Designing a nanobody against a SnoaL-like protein

How can a binder cover exposed hydrocarbon without leaving the charged groups beside it stripped of water and unpaired? This site on a SnoaL-like domain-containing protein from Bacillota poses that problem, mixing leucines, valines and aromatic rings with aspartates and accessible backbone. All structures and outcomes here are computed rather than measured, so every verdict on binding is a prediction.

Target sequence: MLTKLPQPVDAFFHAANGPDPDAFIANFTNNAILIDGAHEYSGINAIKEWSETDVFAAKVKYEVTNTVQRNQEIVVTARVDGNFDKTGLPDPLMLDHHFIIKEGKISRLTVQISKTSN

Starting nanobody: QVQLQESGGGLVMTGGSLRLSCAVSGRIDDNWIIAWFRQAPGKEREFVSGMLSINDATYSADSVKDRFTISRDKTKNTVYLQMNSLKPEDTAVYYCAASRLGVFRPRRSEEHYDYWGQGTQVTVSS

Computed backbone of the complex, before any changes:
Amino acid sequence: MLTKLPQPVDAFFHAANGPDPDAFIANFTNNAILIDGAHEYSGINAIKEWSETDVFAAKVKYEVTNTVQRNQEIVVTARVDGNFDKTGLPDPLMLDHHFIIKEGKISRLTVQISKTSN
Amino acid sequence: QVQLQESGGGLVMTGGSLRLSCAVSGRIDDNWIIAWFRQAPGKEREFVSGMLSINDATYSADSVKDRFTISRDKTKNTVYLQMNSLKPEDTAVYYCAASRLGVFRPRRSEEHYDYWGQGTQVTVSS
Repeated sequence: MLTKLPQPVDAFFHAANGPDPDAFIANFTNNAILIDGAHEYSGINAIKEWSETDVFAAKVKYEVTNTVQRNQEIVVTARVDGNFDKTGLPDPLMLDHHFIIKEGKISRLTVQISKTSN
Repeated sequence: QVQLQESGGGLVMTGGSLRLSCAVSGRIDDNWIIAWFRQAPGKEREFVSGMLSINDATYSADSVKDRFTISRDKTKNTVYLQMNSLKPEDTAVYYCAASRLGVFRPRRSEEHYDYWGQGTQVTVSS
């Protein structure tokens, strides 16, 4: 059980909530990969563009509710709200964030709707 | 991967009903979306009705939401579009589409969907 998030993961959510786009992107390695559903974003430029539309323009806010270390991943569950189309989505919307960290930065992030509370 | 095959199209009179089927080959888990799109001659492909696999919640275009219902039979791995009160403007090729859910991306946009069937023709005559 993690009682405190590793620095790049904690900084990720802090920058997202700020909002602070420059601090947000600084948490990723240059060759990082973000996977959001079937869409893959490779490299800092692609991830920055994703964040501009899907995080910051939509004013997304995160509330971390659970953190688990699992194999080589850190899995963070967060309650998410913002200015996006909520039709048909679970309420509250809970997302699992699967982080892989290399050299103190996020090298891979996969985002998924959390399947269950347990 | 996922493969989709539509069936059930045909010729029907105005006011009639049809049920389209989309047989899904491959695995769809809780983080998927499945939808129907249609393309009339000379027009762009447009969203008709969609469903989230996680909770079977549905969403439909305003022009059809009182007449068309999307549903799923999990045991047959098949998605349906029940079309009632058909009108000549419903004439189109109907496509089944699926993708993993991108939570913040518009679910009514065809660019969100990675897997597509070949389509089935629906013709509504006066």

Numbering is sequential along each chain and follows no antibody scheme. Each mutant is made from, and compared with, the best design so far, called the incumbent.

What follows from Leu52Phe in the nanobody's CDR2 loop and Arg100Thr in CDR3? The mutant underperforms in silico, and the starting design stays. Leu52 lies against target Gly88 and Leu89, and binder Arg100 against target Gly37 and Ala38. A ring may crowd the first patch, or threonine fall short of the second, but the mutant cannot be placed reliably enough to tell.

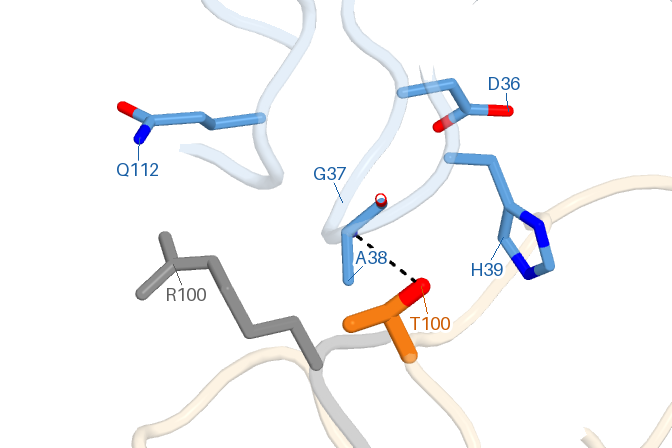
Arg100Thr, with the old side chain gray, the new one orange and target residues, including Gly37 and Ala38, blue. The close-ups each come from a single predicted structure, whose polar contacts are dashed; the text goes by what most predictions agree on, which may be fewer bonds.

How do Gly102Ser and Arg105Lys fare in CDR3? Predicted affinity increases, and this mutant becomes the incumbent. Where glycine only grazes the surface, Ser102 hydrogen-bonds to target Asp36. Lys105 keeps arginine's contact with target His39 and hydrogen bond to target Tyr41, and adds a salt bridge to Asp54 on a target helix. Both substitutions give a carboxylate a partner, so either could explain the gain.

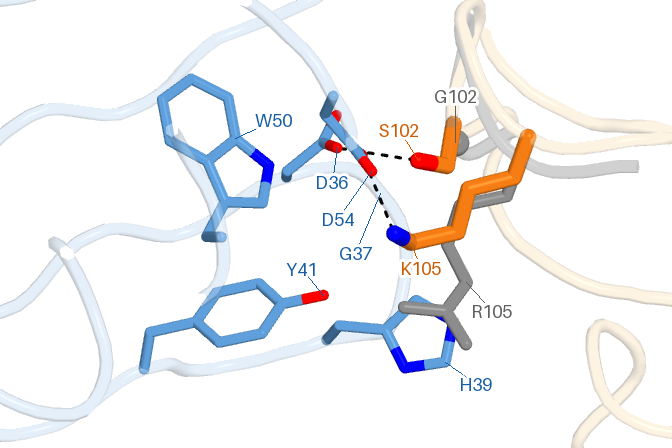
Arg105Lys and Gly102Ser with target Asp36, His39, Tyr41 and Asp54.

What about Ser99Asp and Asp114Ser, toward opposite ends of CDR3? Predicted affinity is essentially unchanged, and neither is kept. Both positions at most skim target Ala38, which may be why moving a negative charge between them matters little. Binder Ser102 shifts its hydrogen bond from the side chain of target Asp36 to its backbone.

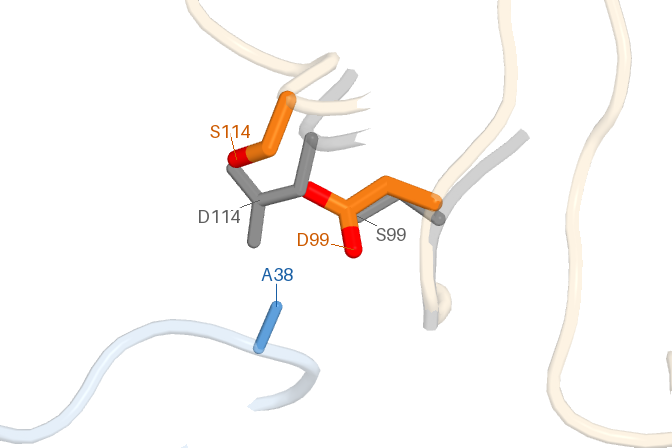
Ser99Asp and Asp114Ser with target Ala38.

How does CDR3 respond to Leu101Arg with His112Leu? The pair is predicted to be severely damaging and is discarded. Leu101 rests on target Ile113, while binder His112 hardly reaches target His39. No dependable model of the complex results, though a charged arginine would plausibly suit isoleucine's nonpolar surface poorly.

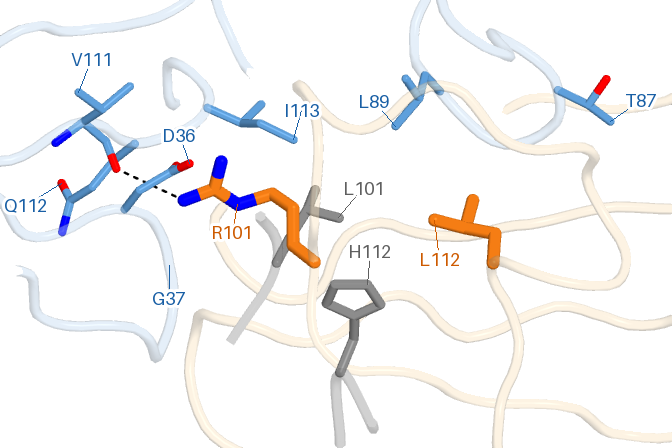
Leu101Arg and His112Leu with target residues including Leu89 and Ile113.

What happens with Asp30Glu in CDR1 and Ser102Tyr in CDR3? This mutant underperforms badly in silico and is dropped. In the incumbent, Asp30 meets target Lys115, and the small Ser102 bonds to target Asp36. Tyrosine may be too bulky for that spot, but the mutant's binding geometry is uncertain and glutamate could share the blame.

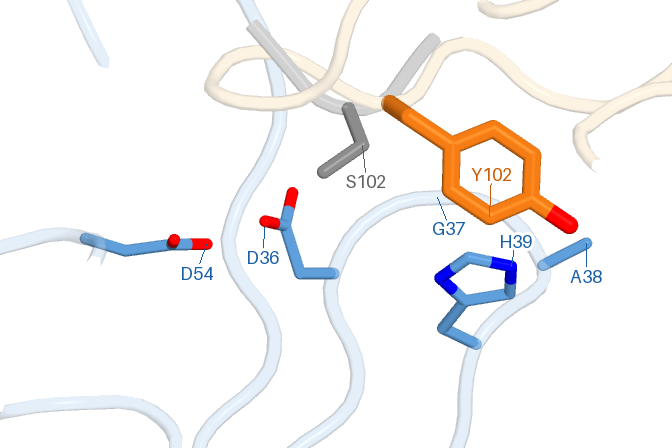
Ser102Tyr with target Asp36, Gly37, His39 and Asp54.

What if Ser102Gly restores the original glycine, alongside Asp114Ala? The pair is predicted to be tolerated, with no clear gain, so the incumbent stays. Serine's hydrogen bond disappears, but the backbones of binder Val103 and Phe104 now bond to target Asp36. That carboxylate apparently accepts alternative donors, which suggests that the retained Lys105 matters more than Ser102 in the earlier gain.

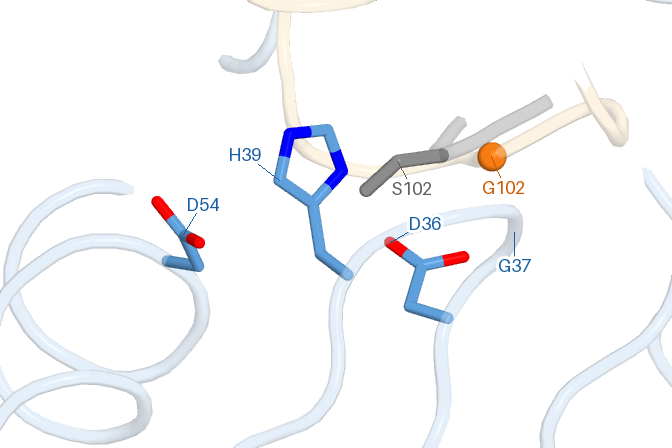
Ser102Gly with target Asp36 and Gly37.

What comes of Asp30Arg together with Arg100Leu, Leu101Ile and Val103Tyr? The combination is computed to be strongly unfavorable and is not kept. Binder Val103 nestles among target Leu89, Leu93 and Leu95, where tyrosine may not fit, and binder Arg30 would bring a like charge toward target Lys115. With four substitutions and no trustworthy structure, these remain conjectures.

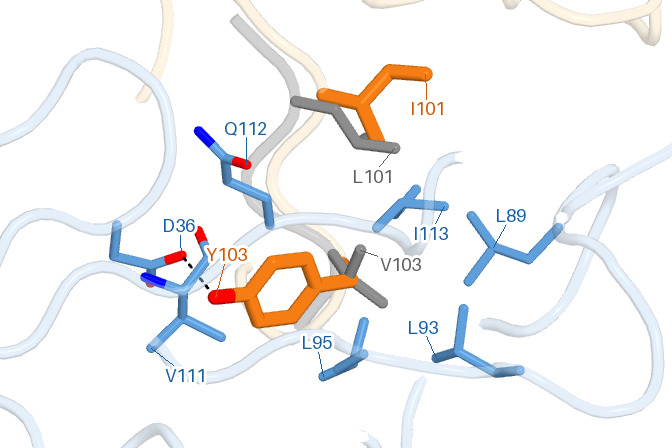
Val103Tyr and Leu101Ile with target Leu89, Leu93, Leu95 and Ile113.

How does Ile54Glu in CDR2 fare with Ser99Met, Phe104Arg and His112Leu in CDR3? Predicted affinity decreases sharply, and the incumbent stands. Binder Phe104 sits against target Asp54, Val60, Val80, Phe84 and Leu95, a mostly nonpolar pocket, while binder Ile54 covers target Ile113. Charges in both places are probably costly to bury, although the mutant's own contacts cannot be assigned.

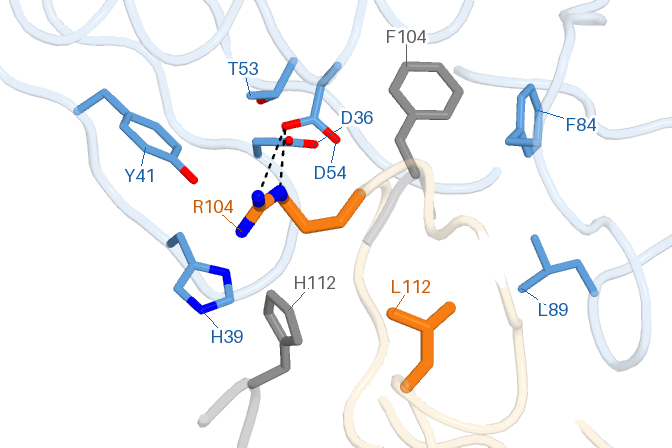
Phe104Arg and His112Leu with target residues including His39, Asp54 and Phe84.

What is the effect of Ile54Phe with Ser99Thr? They are computed to be about neutral and are not adopted. The ring keeps isoleucine's contact with target Ile113 and extends to target Pro90, Ser114 and Lys115, while binder Thr99 remains peripheral. Meanwhile binder Asn31 loses target Ile113 and binder Val103 loses target Leu89, perhaps cancelling the benefit of wider coverage.

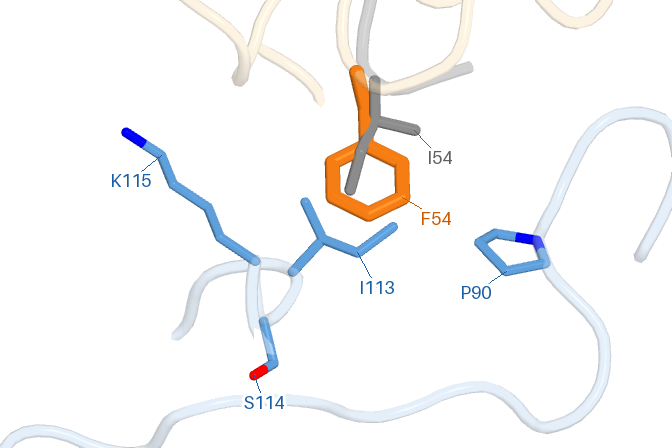
Ile54Phe with target Pro90, Ile113, Ser114 and Lys115.

How do the CDR3 substitutions Val103Thr and Arg107Lys turn out? Predicted affinity decreases, so neither is carried forward. Threonine resembles valine in shape but bears a hydroxyl; it hydrogen-bonds to target Asp36 and keeps target Leu95 while losing Leu89 and Leu93. Binder Lys107 still touches target Leu89 but lacks arginine's salt bridge to target Asp85 and its bonds to the target backbone at Asp85 and Thr87. The new polar contacts seem not to repay these losses.

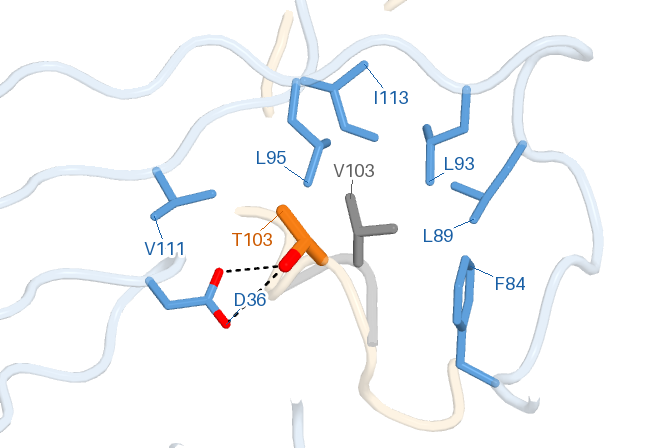
Val103Thr with target Asp36, Leu89, Leu93 and Leu95.

What do Leu101Phe and Phe104Gln do in the same loop? They are computed to be unfavorable and are set aside. Phe101 adds target Leu89 to the existing contact with target Ile113. Binder Gln104 bonds to the backbone of target Asp54 and still meets target Phe84, but gives up target Val60, Val80 and Leu95. Underfilling that nonpolar pocket is the likelier cause.

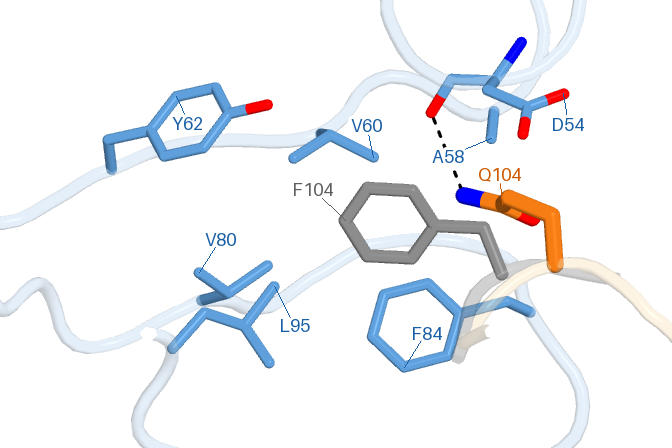
Phe104Gln with target Asp54, Val60, Val80, Phe84 and Leu95.

And if Val103Thr is paired with Arg107Asn? The mutant underperforms by a wide margin in silico, leaving the incumbent in place. Thr103 again trades target Leu89 and Leu93 for bonds to target Asp36. The short Asn107 keeps a bond to the backbone of target Thr87 but reaches neither Asp85 nor Leu89 in that loop. Only position 107 separates this mutant from the lysine version, so length, positive charge or both appear to help there.

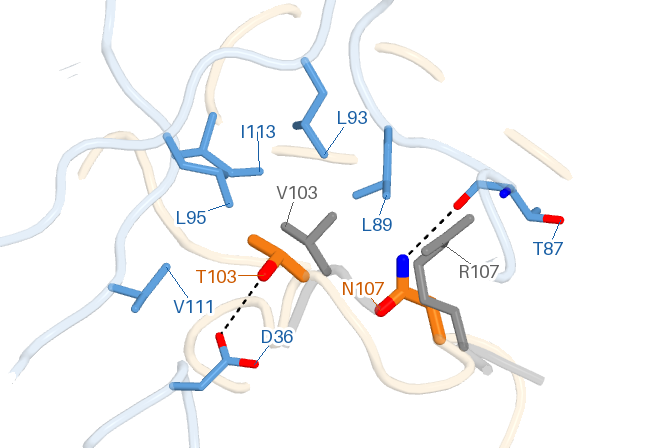
Val103Thr and Arg107Asn with target Asp36, Thr87, Leu89 and Leu95.

What results from Ile54Val and Asn55Leu in CDR2 plus Ser102Asn and Val103Ala in CDR3? The set is predicted to be highly damaging and is rejected. Smaller side chains at binder positions 54 and 103 would offer less surface to target Ile113 and the target's leucine cluster, and asparagine might disturb the bond to target Asp36. No convincing arrangement of the complex emerges to test these ideas.

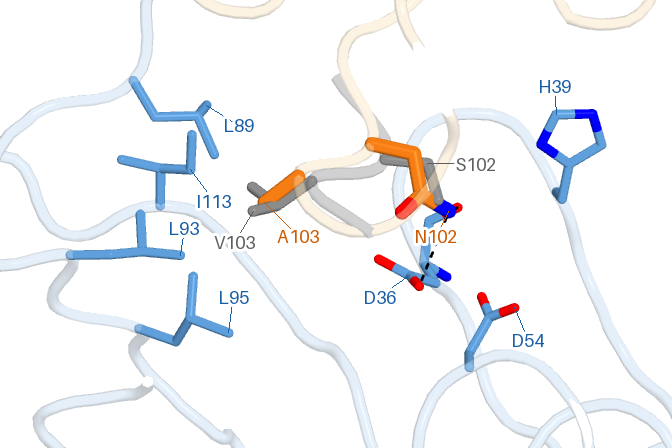
Val103Ala and Ser102Asn with target Asp36, Leu89, Leu93 and Leu95.

How does Ile54Leu with Lys105Met compare? It underperforms in silico and is not retained. Binder Leu54 still contacts target Ile113. Methionine, roughly as long as lysine but uncharged, stays beside target His39 while losing the hydrogen bond to target Tyr41 and the salt bridge to target Asp54. This points to lysine's amino group, although CDR1 also loses contacts with target Ile113 and Lys115.

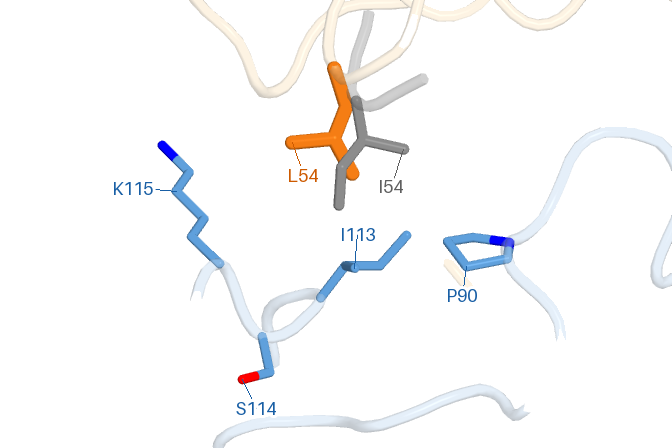
Ile54Leu with target Pro90, Ile113, Ser114 and Lys115.

Where do Asn31Gln in CDR1 and His112Asn in CDR3 lead? The mutant greatly outperforms the incumbent in silico and replaces it. Like asparagine, Gln31 touches target Gln112 and bonds to the backbone of target Ile113, while binder Asn112 only brushes target His39, as histidine does. Elsewhere, binder Tyr59 gains target Gly88 and binder Arg100 regains target Ala38, but other contacts lapse. These modest shifts do not explain so large a gain.

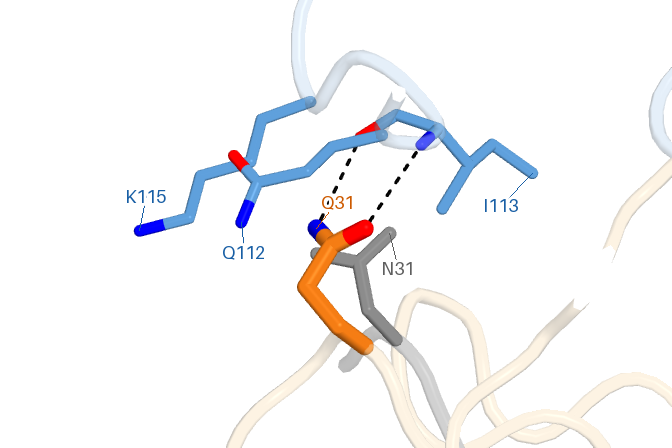
Asn31Gln with target Gln112, Ile113 and Lys115.

What is the outcome of Arg100Glu and Arg107Pro in CDR3? Predicted affinity decreases steeply, and both arginines stay. Glu100 keeps target Gly37 but loses target Ala38. Proline, which cannot donate a hydrogen bond, forfeits arginine's bonds to target Asp85 and Thr87, the salt bridge included, and its contact with target Leu89. Binder Val103 also slips off target Leu89 and Leu93. Losing positive charge near the target's aspartates may add to the cost.

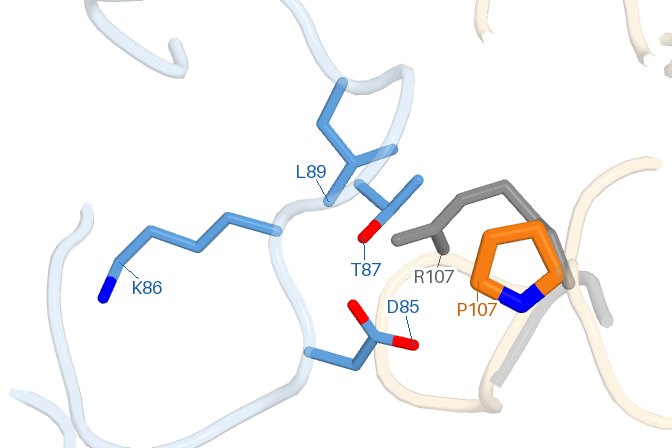
Arg107Pro with target Asp85, Lys86, Thr87 and Leu89.

How does Ile33Val in CDR1 combine with Ser99Thr, Leu101Val and Asp114Val in CDR3? The set is predicted to be advantageous, and all four enter the incumbent. Val101 preserves leucine's contact with target Ile113, and the other three positions have little or no contact before or after. Binder Gln31, Leu52 and Val103 now also lean on that isoleucine, though binder Phe104 loses target Val80. Closer enclosure of the isoleucine may be the benefit, but no single substitution can be credited.

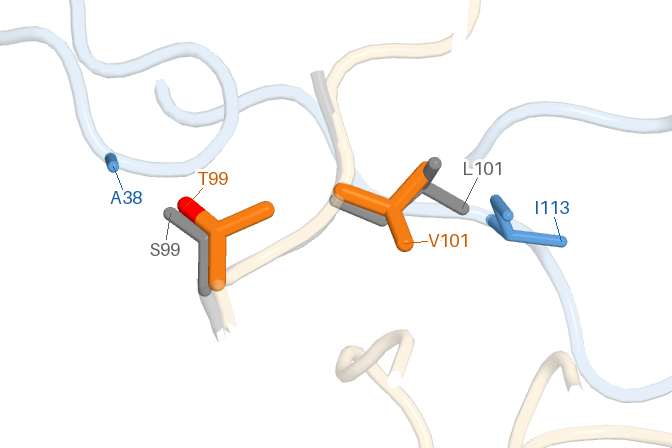
Leu101Val and Ser99Thr with target Ala38 and Ile113.

What do Pro106Arg, Arg107Ile, Arg108Ile and Val114Thr bring to CDR3? They are computed to be unfavorable, and the incumbent holds. Arg106 adds a salt bridge to target Asp85, which proline simply touches. Binder Ile107, however, meets target Gly88 in place of Leu89 and loses the bonds to the target backbone at Asp85 and Thr87. Binder positions 108 and 114 remain marginal, and binder Gln31 and Leu52 no longer lean on target Ile113. A neighboring charge seemingly cannot make up for these losses.

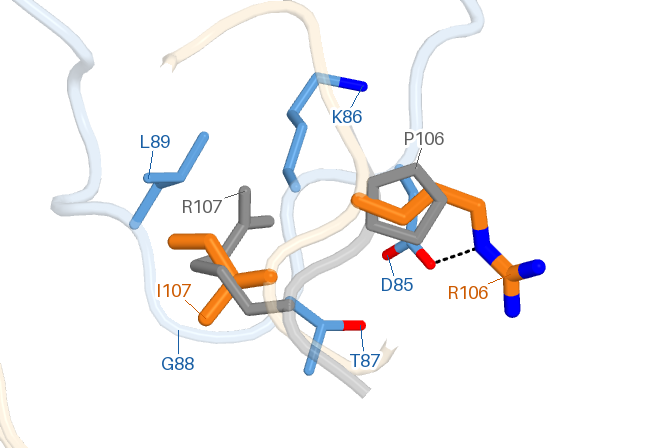
Arg107Ile and Pro106Arg with the target loop from Asp85 to Leu89.

The best design overall carries Asn31Gln, Ile33Val, Ser99Thr, Leu101Val, Gly102Ser, Arg105Lys, His112Asn and Asp114Val. It far outperforms the starting nanobody in silico, and its interface is modelled with confidence.

Final nanobody: QVQLQESGGGLVMTGGSLRLSCAVSGRIDDQWVIAWFRQAPGKEREFVSGMLSINDATYSADSVKDRFTISRDKTKNTVYLQMNSLKPEDTAVYYCAATRVSVFKPRRSEENYVYWGQGTQVTVSS

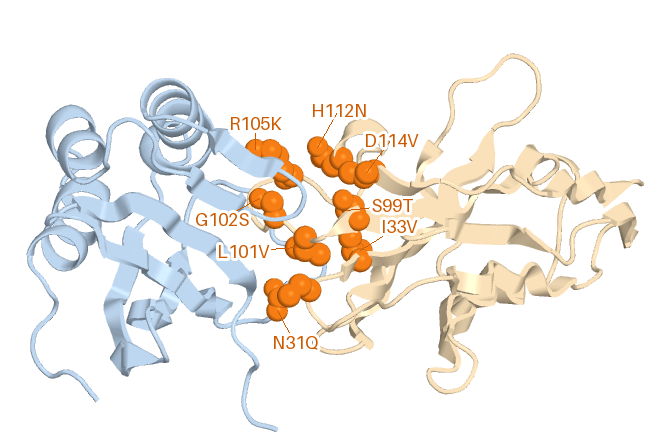
The final complex, with the target pale blue, the binder pale orange and side chains that differ from the start as orange spheres.

The predictions favor a binder whose CDR3 supplies a nonpolar core: Phe104 against target Trp50, Val60 and Phe84, and Val103 among target Leu89, Leu93 and Leu95. They also favor aliphatic side chains at binder positions 52, 54 and 101 around target Ile113, with a ring tolerated at binder position 54.

Around that core, they favor polar partners for the target's acids and backbone. Binder Lys105 pairs with target Asp54, and binder Arg107 holds the target backbone at Asp85 and Thr87. Serine or glycine at binder position 102 allows hydrogen bonding to target Asp36. Binder Gln31 and Asn112 are favored as a pair, for reasons the contacts leave open.

The warnings come from combined substitutions and so are inferences. In the binder, the predictions discourage polar or charged replacements for Phe104, changes in size or polarity at 103, bulk at 102, charge at 54 or 101, and giving up Arg100, Lys105 or Arg107.